# Minibinder design review: bAvd-like domain-containing protein

The target was a bAvd-like domain-containing protein from Eubacteriales.

Target sequence: MEESQNTGTVTKDDSFQILQKVEDMIDYAYPLIKKWSIADKYAIGNDLMDCMKKLLRLSVDIREKYYKKTTLGDFDRENKTLQEFIKVAYDLNILKGLSSYKEWTRRSEEIGRMIGGFINTVNGANSDADNTATQQQKSSRYGNSRYKRH

Starting binder: SVEAQAAELRSLAPHLSYKTFRILLENFPDTQGSGDDRRRAKRIARELLAEYIRDQPEKYRAQ

Predicted complex (target, then binder):
Amino acid sequence: MEESQNTGTVTKDDSFQILQKVEDMIDYAYPLIKKWSIADKYAIGNDLMDCMKKLLRLSVDIREKYYKKTTLGDFDRENKTLQEFIKVAYDLNILKGLSSYKEWTRRSEEIGRMIGGFINTVNGANSDADNTATQQQKSSRYGNSRYKRH
Amino acid sequence: SVEAQAAELRSLAPHLSYKTFRILLENFPDTQGSGDDRRRAKRIARELLAEYIRDQPEKYRAQ
Repeated sequence: MEESQNTGTVTKDDSFQILQKVEDMIDYAYPLIKKWSIADKYAIGNDLMDCMKKLLRLSVDIREKYYKKTTLGDFDRENKTLQEFIKVAYDLNILKGLSSYKEWTRRSEEIGRMIGGFINTVNGANSDADNTATQQQKSSRYGNSRYKRH
Repeated sequence: SVEAQAAELRSLAPHLSYKTFRILLENFPDTQGSGDDRRRAKRIARELLAEYIRDQPEKYRAQ
């Protein structure tokens, strides 16, 4: 598995990967939920599907918008909501079996790690400018002795 | 509403693989509704599929 987290700029490939993972989640989960009873769909199934569809919209928005910070935050919150709904589905014995619960959780947590890394890349680019100014101020205290040699 | 869901899916369609688009259509509408609402929803879903195949033929043929 390859990780790319050292750029200061969000790339087209990174946002495409998030979109693909959300599509993969829908491709996995929607056919399974379709088999659930009407009662189970009303209890949590429709909420799960709505949440994943919202993530899909947000994935597209991340690719289309120049200023992404709000959209990334909205995505992160919606994915945490998905994780909570998965827990509810398992607790209600609608999502049956530990292996099924682990697979749904694995997928949602993978998406969560991708978005967290994406957020860190965006924040790191802005924070690097701020941290550089702060570190230069601290380095100036030490650097002053260097320049005074002349 | 069915119309709002259709507009959303239509706007997403150029970004989606055929597989994901079909899966979303198979659950459209998966909400409650009257018989007239269901018939309208089925008509709209057929239109969305025809539009996707027309507009994204390479994605459809990539099967």

All structures and binding effects described here were computed, and none was measured.

## 1. Q32->E

Q32->E left predicted binding about the same, and the starting design remained the parent. Neither side chain made a lasting contact with the target from this loop position. Nearby, binder D30 gained a salt bridge to target K53 but also came close to target D50, so attraction and repulsion may have cancelled.

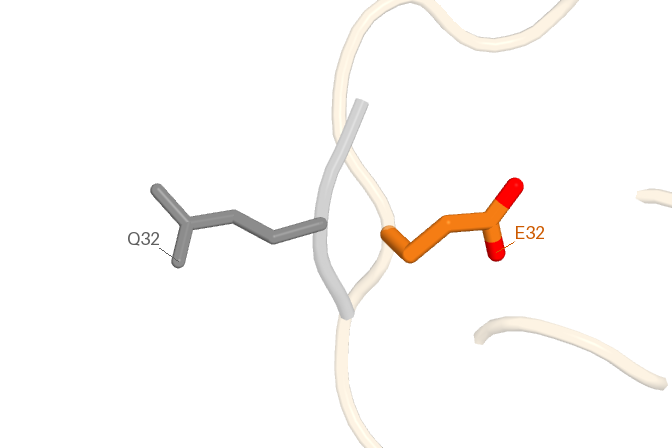
Q32->E, with the old binder overlaid on the new pose, the old side chain gray and the new one orange; target residues, blue in close-ups, are too distant to appear here. In every panel, a dashed line is a polar contact in that particular model; the text follows the consensus of the predictions, so the two can differ.

## 2. S11->D + L12->F + K19->Y

The calculation strongly disfavored S11->D + L12->F + K19->Y. In the parent's first helix, S11 hydrogen-bonded to target R57 and L12 lay against target R57 and V60, while K19 in the second helix rested on target D27. The mutant could not be placed reliably on the target, so the loss could not be traced to any one change.

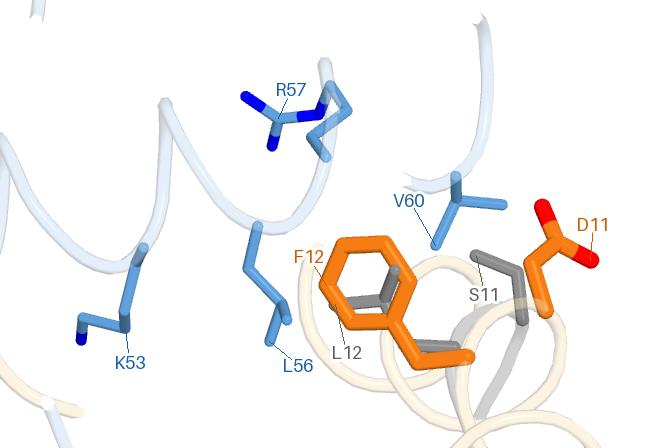
L12->F and S11->D beside target K53, L56, R57 and V60.

## 3. N27->Y

N27->Y gave a predicted gain, and this mutant became the parent. Asparagine, late in the binder's second helix, had touched target Y30 and M49. Tyrosine kept the contact with M49 and exchanged Y30 for target K34, which also gained a salt bridge to binder D30. A broad ring plausibly suited the methionine and the hydrocarbon part of the lysine, and the new charge pair may have helped too.

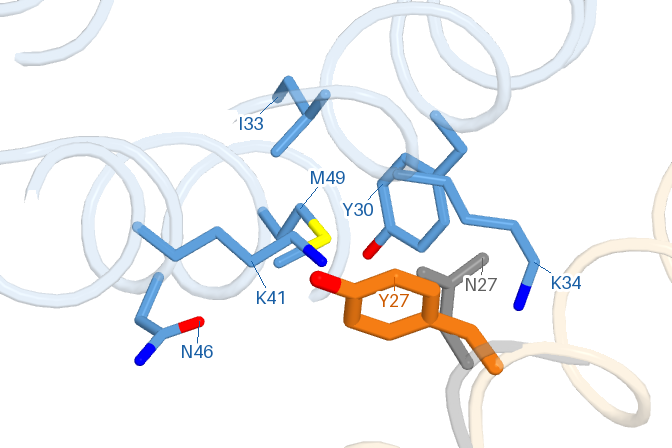
N27->Y among target Y30, K34, N46 and M49.

## 4. T20->H

T20->H was predicted to bind far worse. From the second helix, threonine had hydrogen-bonded to both E23 and D27 of the target; histidine touched both but bonded only to D27. Binder S17 lost its backbone bond to target E23, binder L16 lost contact with the same glutamate, and binder S11 lost its bond to target R57. The larger ring probably shifted the binder, at a cost that new contacts, including a salt bridge from binder K19 to target D27, did not repay.

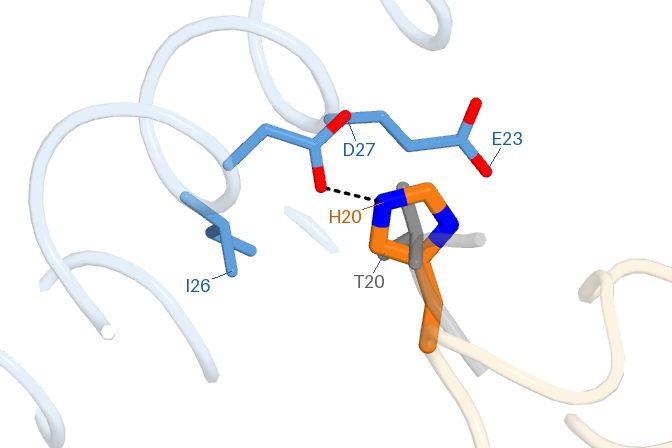
T20->H facing target E23, I26 and D27.

## 5. E26->D + Y27->E + G33->P

E26->D + Y27->E + G33->P was favored by the calculation, and all three changes were carried forward. In the second helix, binder E26 had only grazed target K34, whereas the shorter D26 formed a salt bridge with it and lay against target Y30, making a hydrogen bond there. Binder E27 gave up the tyrosine's contact with target K34, kept M49, and added Y30 and a salt bridge to K53, though it sat near the like charge of target D50.

Loop position 33 made no stable target contact before or after, and binder H15 stopped leaning on target E64 while keeping its hydrogen bond. Pairing two acids with two target lysines was a plausible source of the gain, but this mutant did not separate the changes.

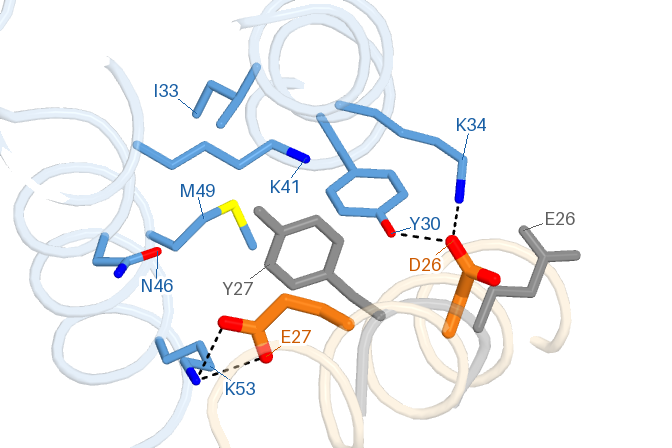
Y27->E and E26->D with target Y30, K34, M49 and K53.

## 6. S11->N + H15->W + E27->S

A large predicted loss followed S11->N + H15->W + E27->S. In the parent, S11 bonded to target R57, H15 lay on target V60 and bonded to E64, and E27 paired with target K53. Tryptophan may have been too bulky and serine too short to preserve these contacts, but the mutant gave no dependable complex in which to check.

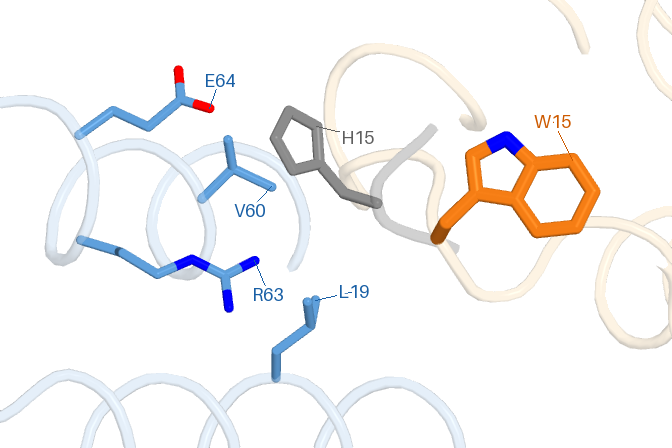
H15->W overlaid on the parent's pose, near target L19, V60, R63 and E64.

## 7. D26->P

D26->P was heavily disfavored by the calculation. Proline kept none of the aspartate's contacts with target Y30 and K34, and neighboring binder E27 came away from target Y30 and M49. New contacts from binder H15, I23 and L24 did not compensate. Proline lacks both a charge and a backbone NH, so it may have distorted the second helix as well as removing its polar contacts.

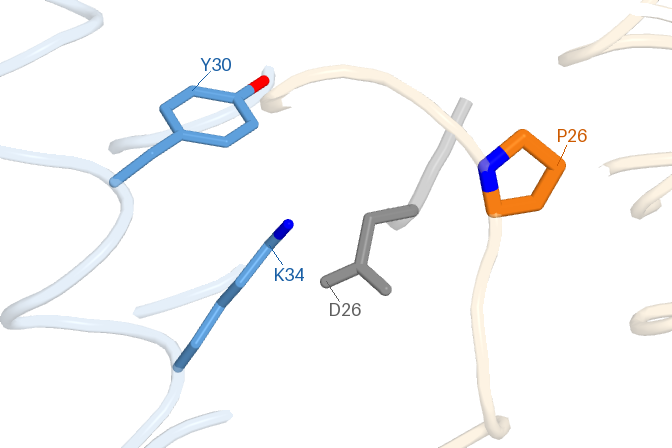
D26->P next to target Y30 and K34.

## 8. K19->R + D26->E + A62->R

K19->R + D26->E + A62->R made no clear difference to predicted binding, and the parent was kept. Binder R19 rested on target D27 as lysine had. Binder E26 retained the salt bridge to target K34 and the contact with Y30, though not the hydrogen bond, suggesting that either acid could serve. Position 62, in the fourth helix, stayed out of the interface, while binder H15 and E27 gained packing against target E64 and K53, respectively.

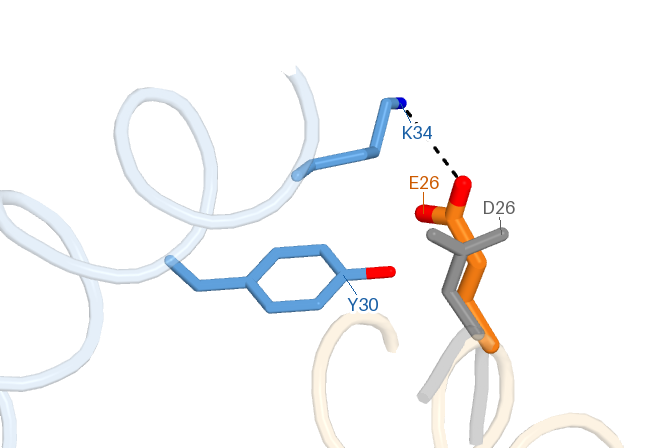
D26->E alongside target Y30 and K34.

## 9. L12->D

L12->D produced a large predicted loss. The parent's leucine lay against target R57 from the first helix. Although aspartate might have been expected to pair with that arginine, no reliable bound arrangement emerged. The position probably needed nonpolar bulk along the arginine's side chain, which a short carboxylate could not supply.

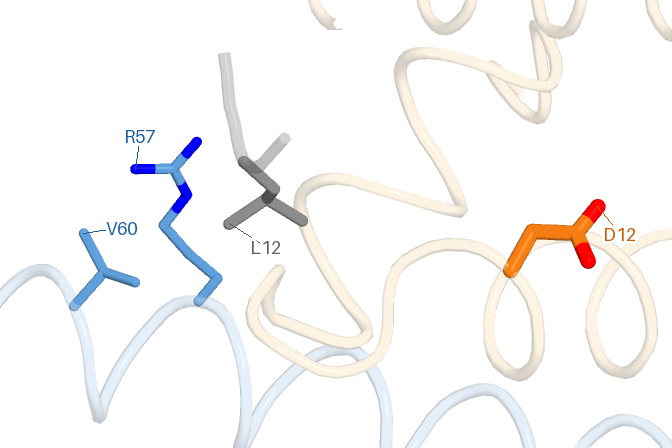
L12->D superimposed on the parent's pose, with target R57 and V60.

## 10. E8->K + L12->R + I23->Y

The mutant E8->K + L12->R + I23->Y was predicted to bind much worse, and its position on the target was uncertain. Binder E8 had formed a salt bridge with target R57, and L12 had leaned on the same residue, so two positive replacements probably repelled it. In the second helix, tyrosine may also have crowded the space that binder I23 filled among target I26, D27 and Y30.

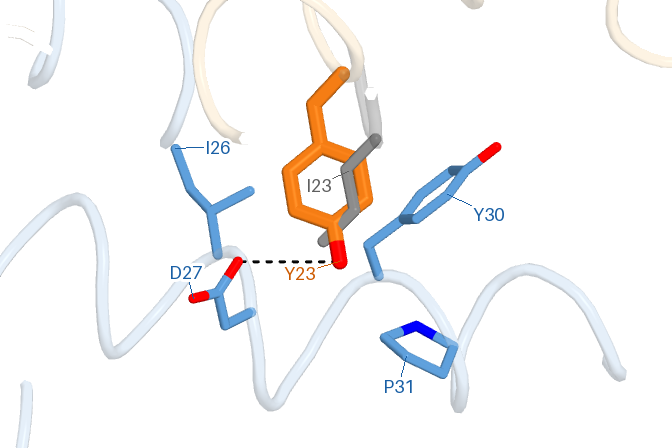
I23->Y amid target I26, D27, Y30 and P31.

## 11. K19->V + I23->K + L24->N

Predicted binding fell sharply with K19->V + I23->K + L24->N. These second-helix residues had covered a continuous patch of the target: binder K19 met D27, I23 met I26, D27 and Y30, and L24 met K53. Replacing two hydrophobic side chains with charged or polar ones plausibly spoiled that face, although no trustworthy complex was available to show it.

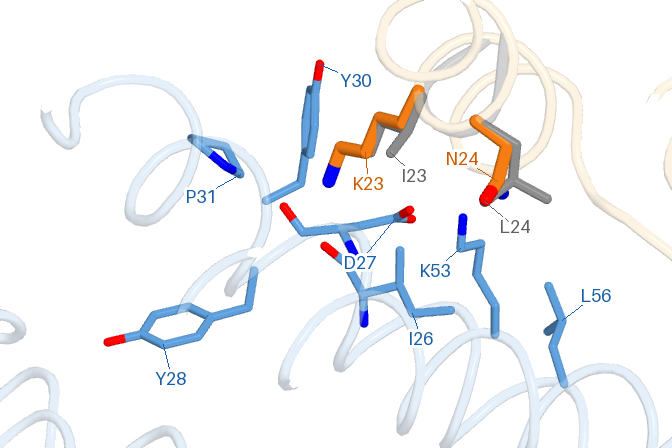
L24->N and I23->K overlaid on the parent's pose, near target I26, D27, Y30 and K53.

## 12. T20->V + I23->A + A50->S

T20->V + I23->A + A50->S was strongly disfavored, and the calculation found no convincing placement for it. Valine resembles threonine in shape but lacks the hydroxyl available for bonding to target E23 and D27. Alanine at binder position 23 offered less surface to target I26 and Y30. Either could have mattered, and both seemed likelier causes than the change at A50, which lay in the third helix without a stable target contact.

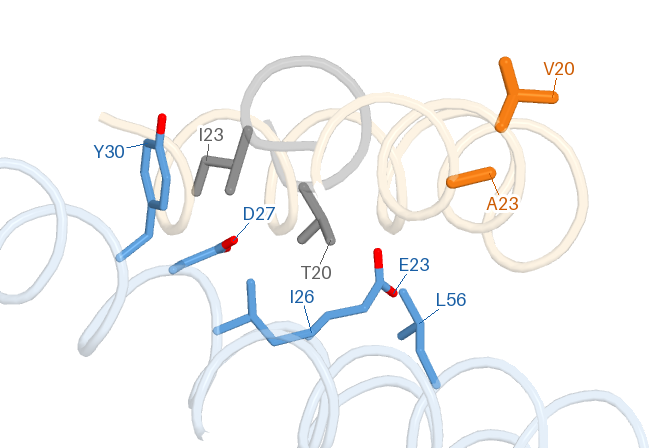
T20->V and I23->A set on the parent's pose, with target E23, I26, D27 and Y30.

## 13. L12->S + L16->H + S17->N

L12->S + L16->H + S17->N brought a large predicted loss. In the loop between the parent's first two helices, L16 touched target E23 and L56, and S17 held E23 through both backbone and side-chain hydrogen bonds. The mutant altered this loop and also removed the leucine beside target R57. Lost hydrophobic packing was a reasonable explanation, but the modelled complex was too uncertain to confirm it.

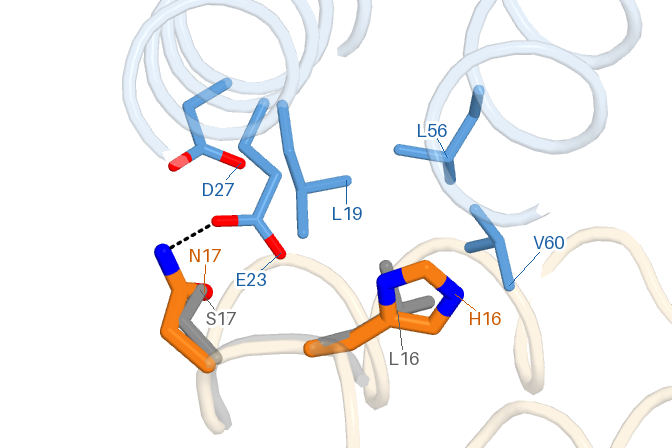
L16->H and S17->N near target L19, E23, D27, L56 and V60.

## 14. E8->M + L12->F + L16->A

E8->M + L12->F + L16->A was predicted to bind worse. Binder M8 only brushed target R57, where glutamate had made a salt bridge. Binder A16 lost target L56 and scarcely reached E23, which also lost its hydrogen bond from binder T20. Binder F12 did fit against target L56 and R57, so there appeared to be room for a ring, though its own effect was not isolated.

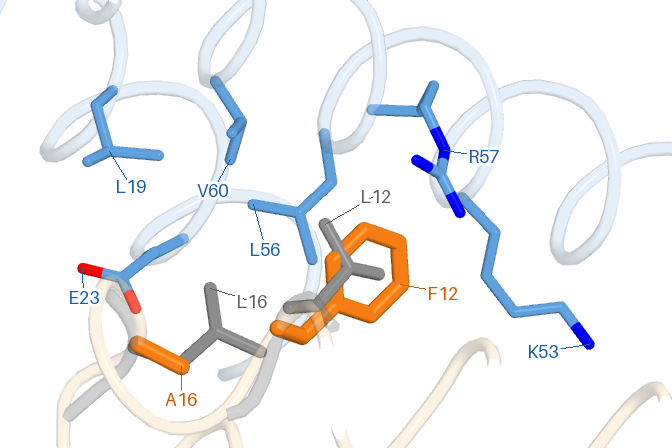
L12->F and L16->A with target E23, L56, R57 and V60.

## 15. H15->E

With H15->E, the predicted loss was large and no credible binding mode remained. Histidine, at the end of the first helix, had lain on target V60 and hydrogen-bonded to target E64. Glutamate removed the ring and would have brought a negative charge toward that acid, probably turning an attraction into a repulsion.

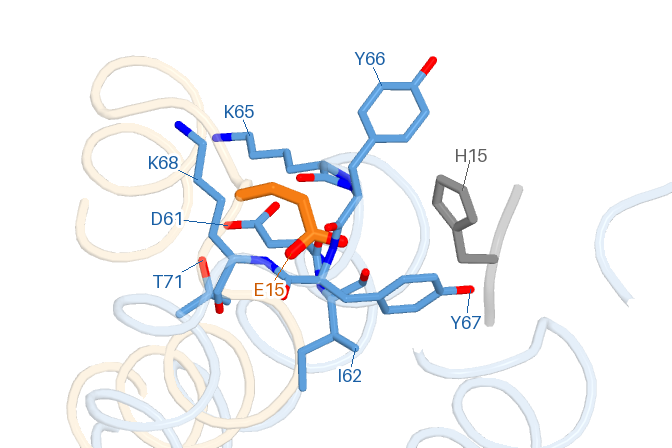
H15->E overlaid on the parent's pose, with target D61, I62, K65 and Y66 among the residues drawn.

## 16. E27->Y

E27->Y was roughly neutral in the calculation and was not adopted. Tyrosine kept the contacts with target Y30 and M49 and lay against K53 in place of the salt bridge. It also hydrogen-bonded to target D50 and the backbone of N46, and removed the like-charge approach to D50. The two sets of interactions seemed comparable, suggesting that glutamate here did not by itself account for the gain in mutant 5.

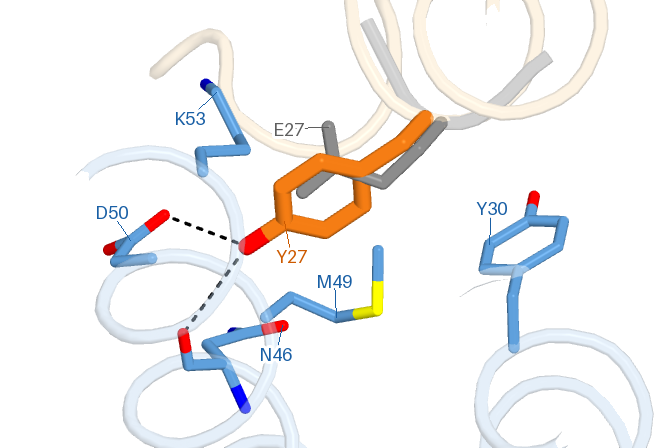
E27->Y among target Y30, N46, M49, D50 and K53.

## 17. I23->V

Predicted binding was essentially unchanged by I23->V, so the parent stood. The smaller second-helix side chain still reached target I26 and Y30 but no longer D27. Binder H15 and E27 added packing against target E64 and K53, respectively. A branched hydrophobic residue apparently sufficed even with one carbon fewer.

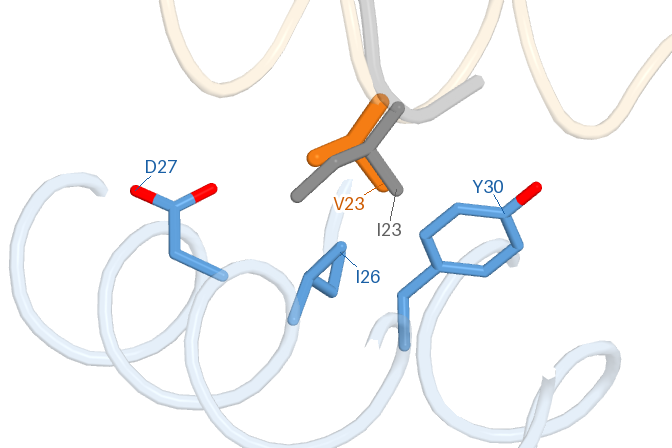
I23->V facing target I26, D27 and Y30.

## 18. L24->R

The calculation disfavored L24->R by a wide margin. Leucine in the second helix had rested against target K53, the lysine that also paired with binder E27. Arginine would have put a long, positive side chain beside that positive residue. Repulsion or crowding was a likely cause, though the mutant could not be docked with confidence.

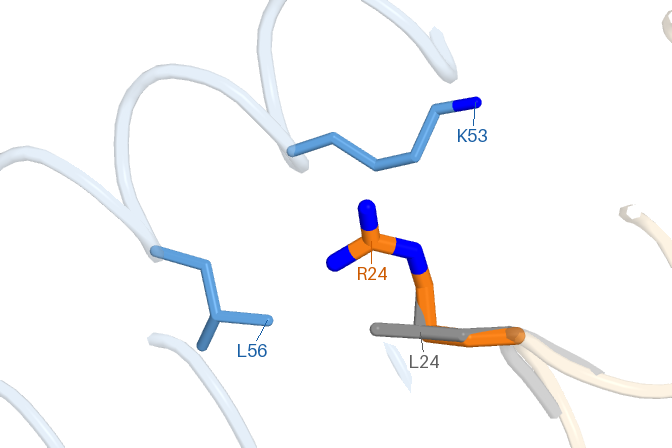
L24->R superimposed on the parent's pose, beside target K53 and L56.

## The final design and what the target wants

Mutant 5 was the best design overall. It differed from the start by E26->D + N27->E + G33->P, was predicted to bind better, and had a confidently modelled interface.

Final binder: SVEAQAAELRSLAPHLSYKTFRILLDEFPDTQPSGDDRRRAKRIARELLAEYIRDQPEKYRAQ

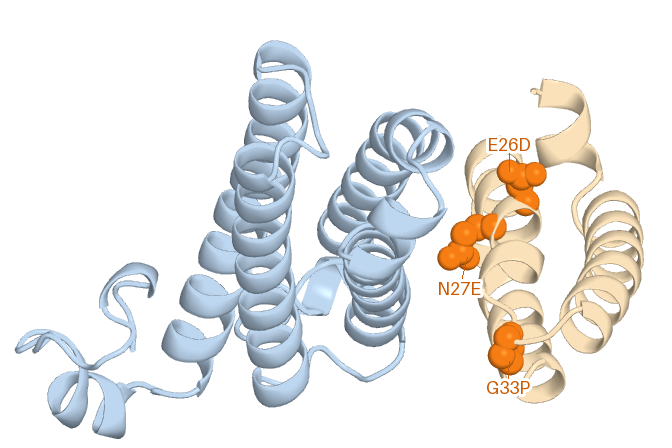
The final complex, with the target pale blue, the binder pale orange and the side chains that differ from the start as orange spheres.

At the center of the site, the predictions favored small hydrogen-bonding residues: binder S17 and T20 toward target E23, with T20 also reaching D27. Around them they favored hydrophobic side chains, with binder L12 against target R57, L16 against L56, isoleucine or valine at 23 against I26 and Y30, and L24 against K53.

On the first helix, the favored designs kept E8 and S11 toward target R57, and H15 toward target V60 and E64. On the second, they had lysine or arginine at 19 over target D27, an acid at 26 for target Y30 and K34, and glutamate or tyrosine at 27 for target Y30, M49 and K53. Binder positions 8, 11, 16, 17, 19 and 33 were changed only in combination, so their individual preferences remained less certain.

The predictions argued against aspartate at binder position 12, glutamate at 15, histidine at 20, arginine at 24 and proline at 26, each of which alone caused a large computed loss. Although the site was rich in charge, they favored keeping leucines against target R57 and K53 and supplying the opposite charges from neighboring helical turns.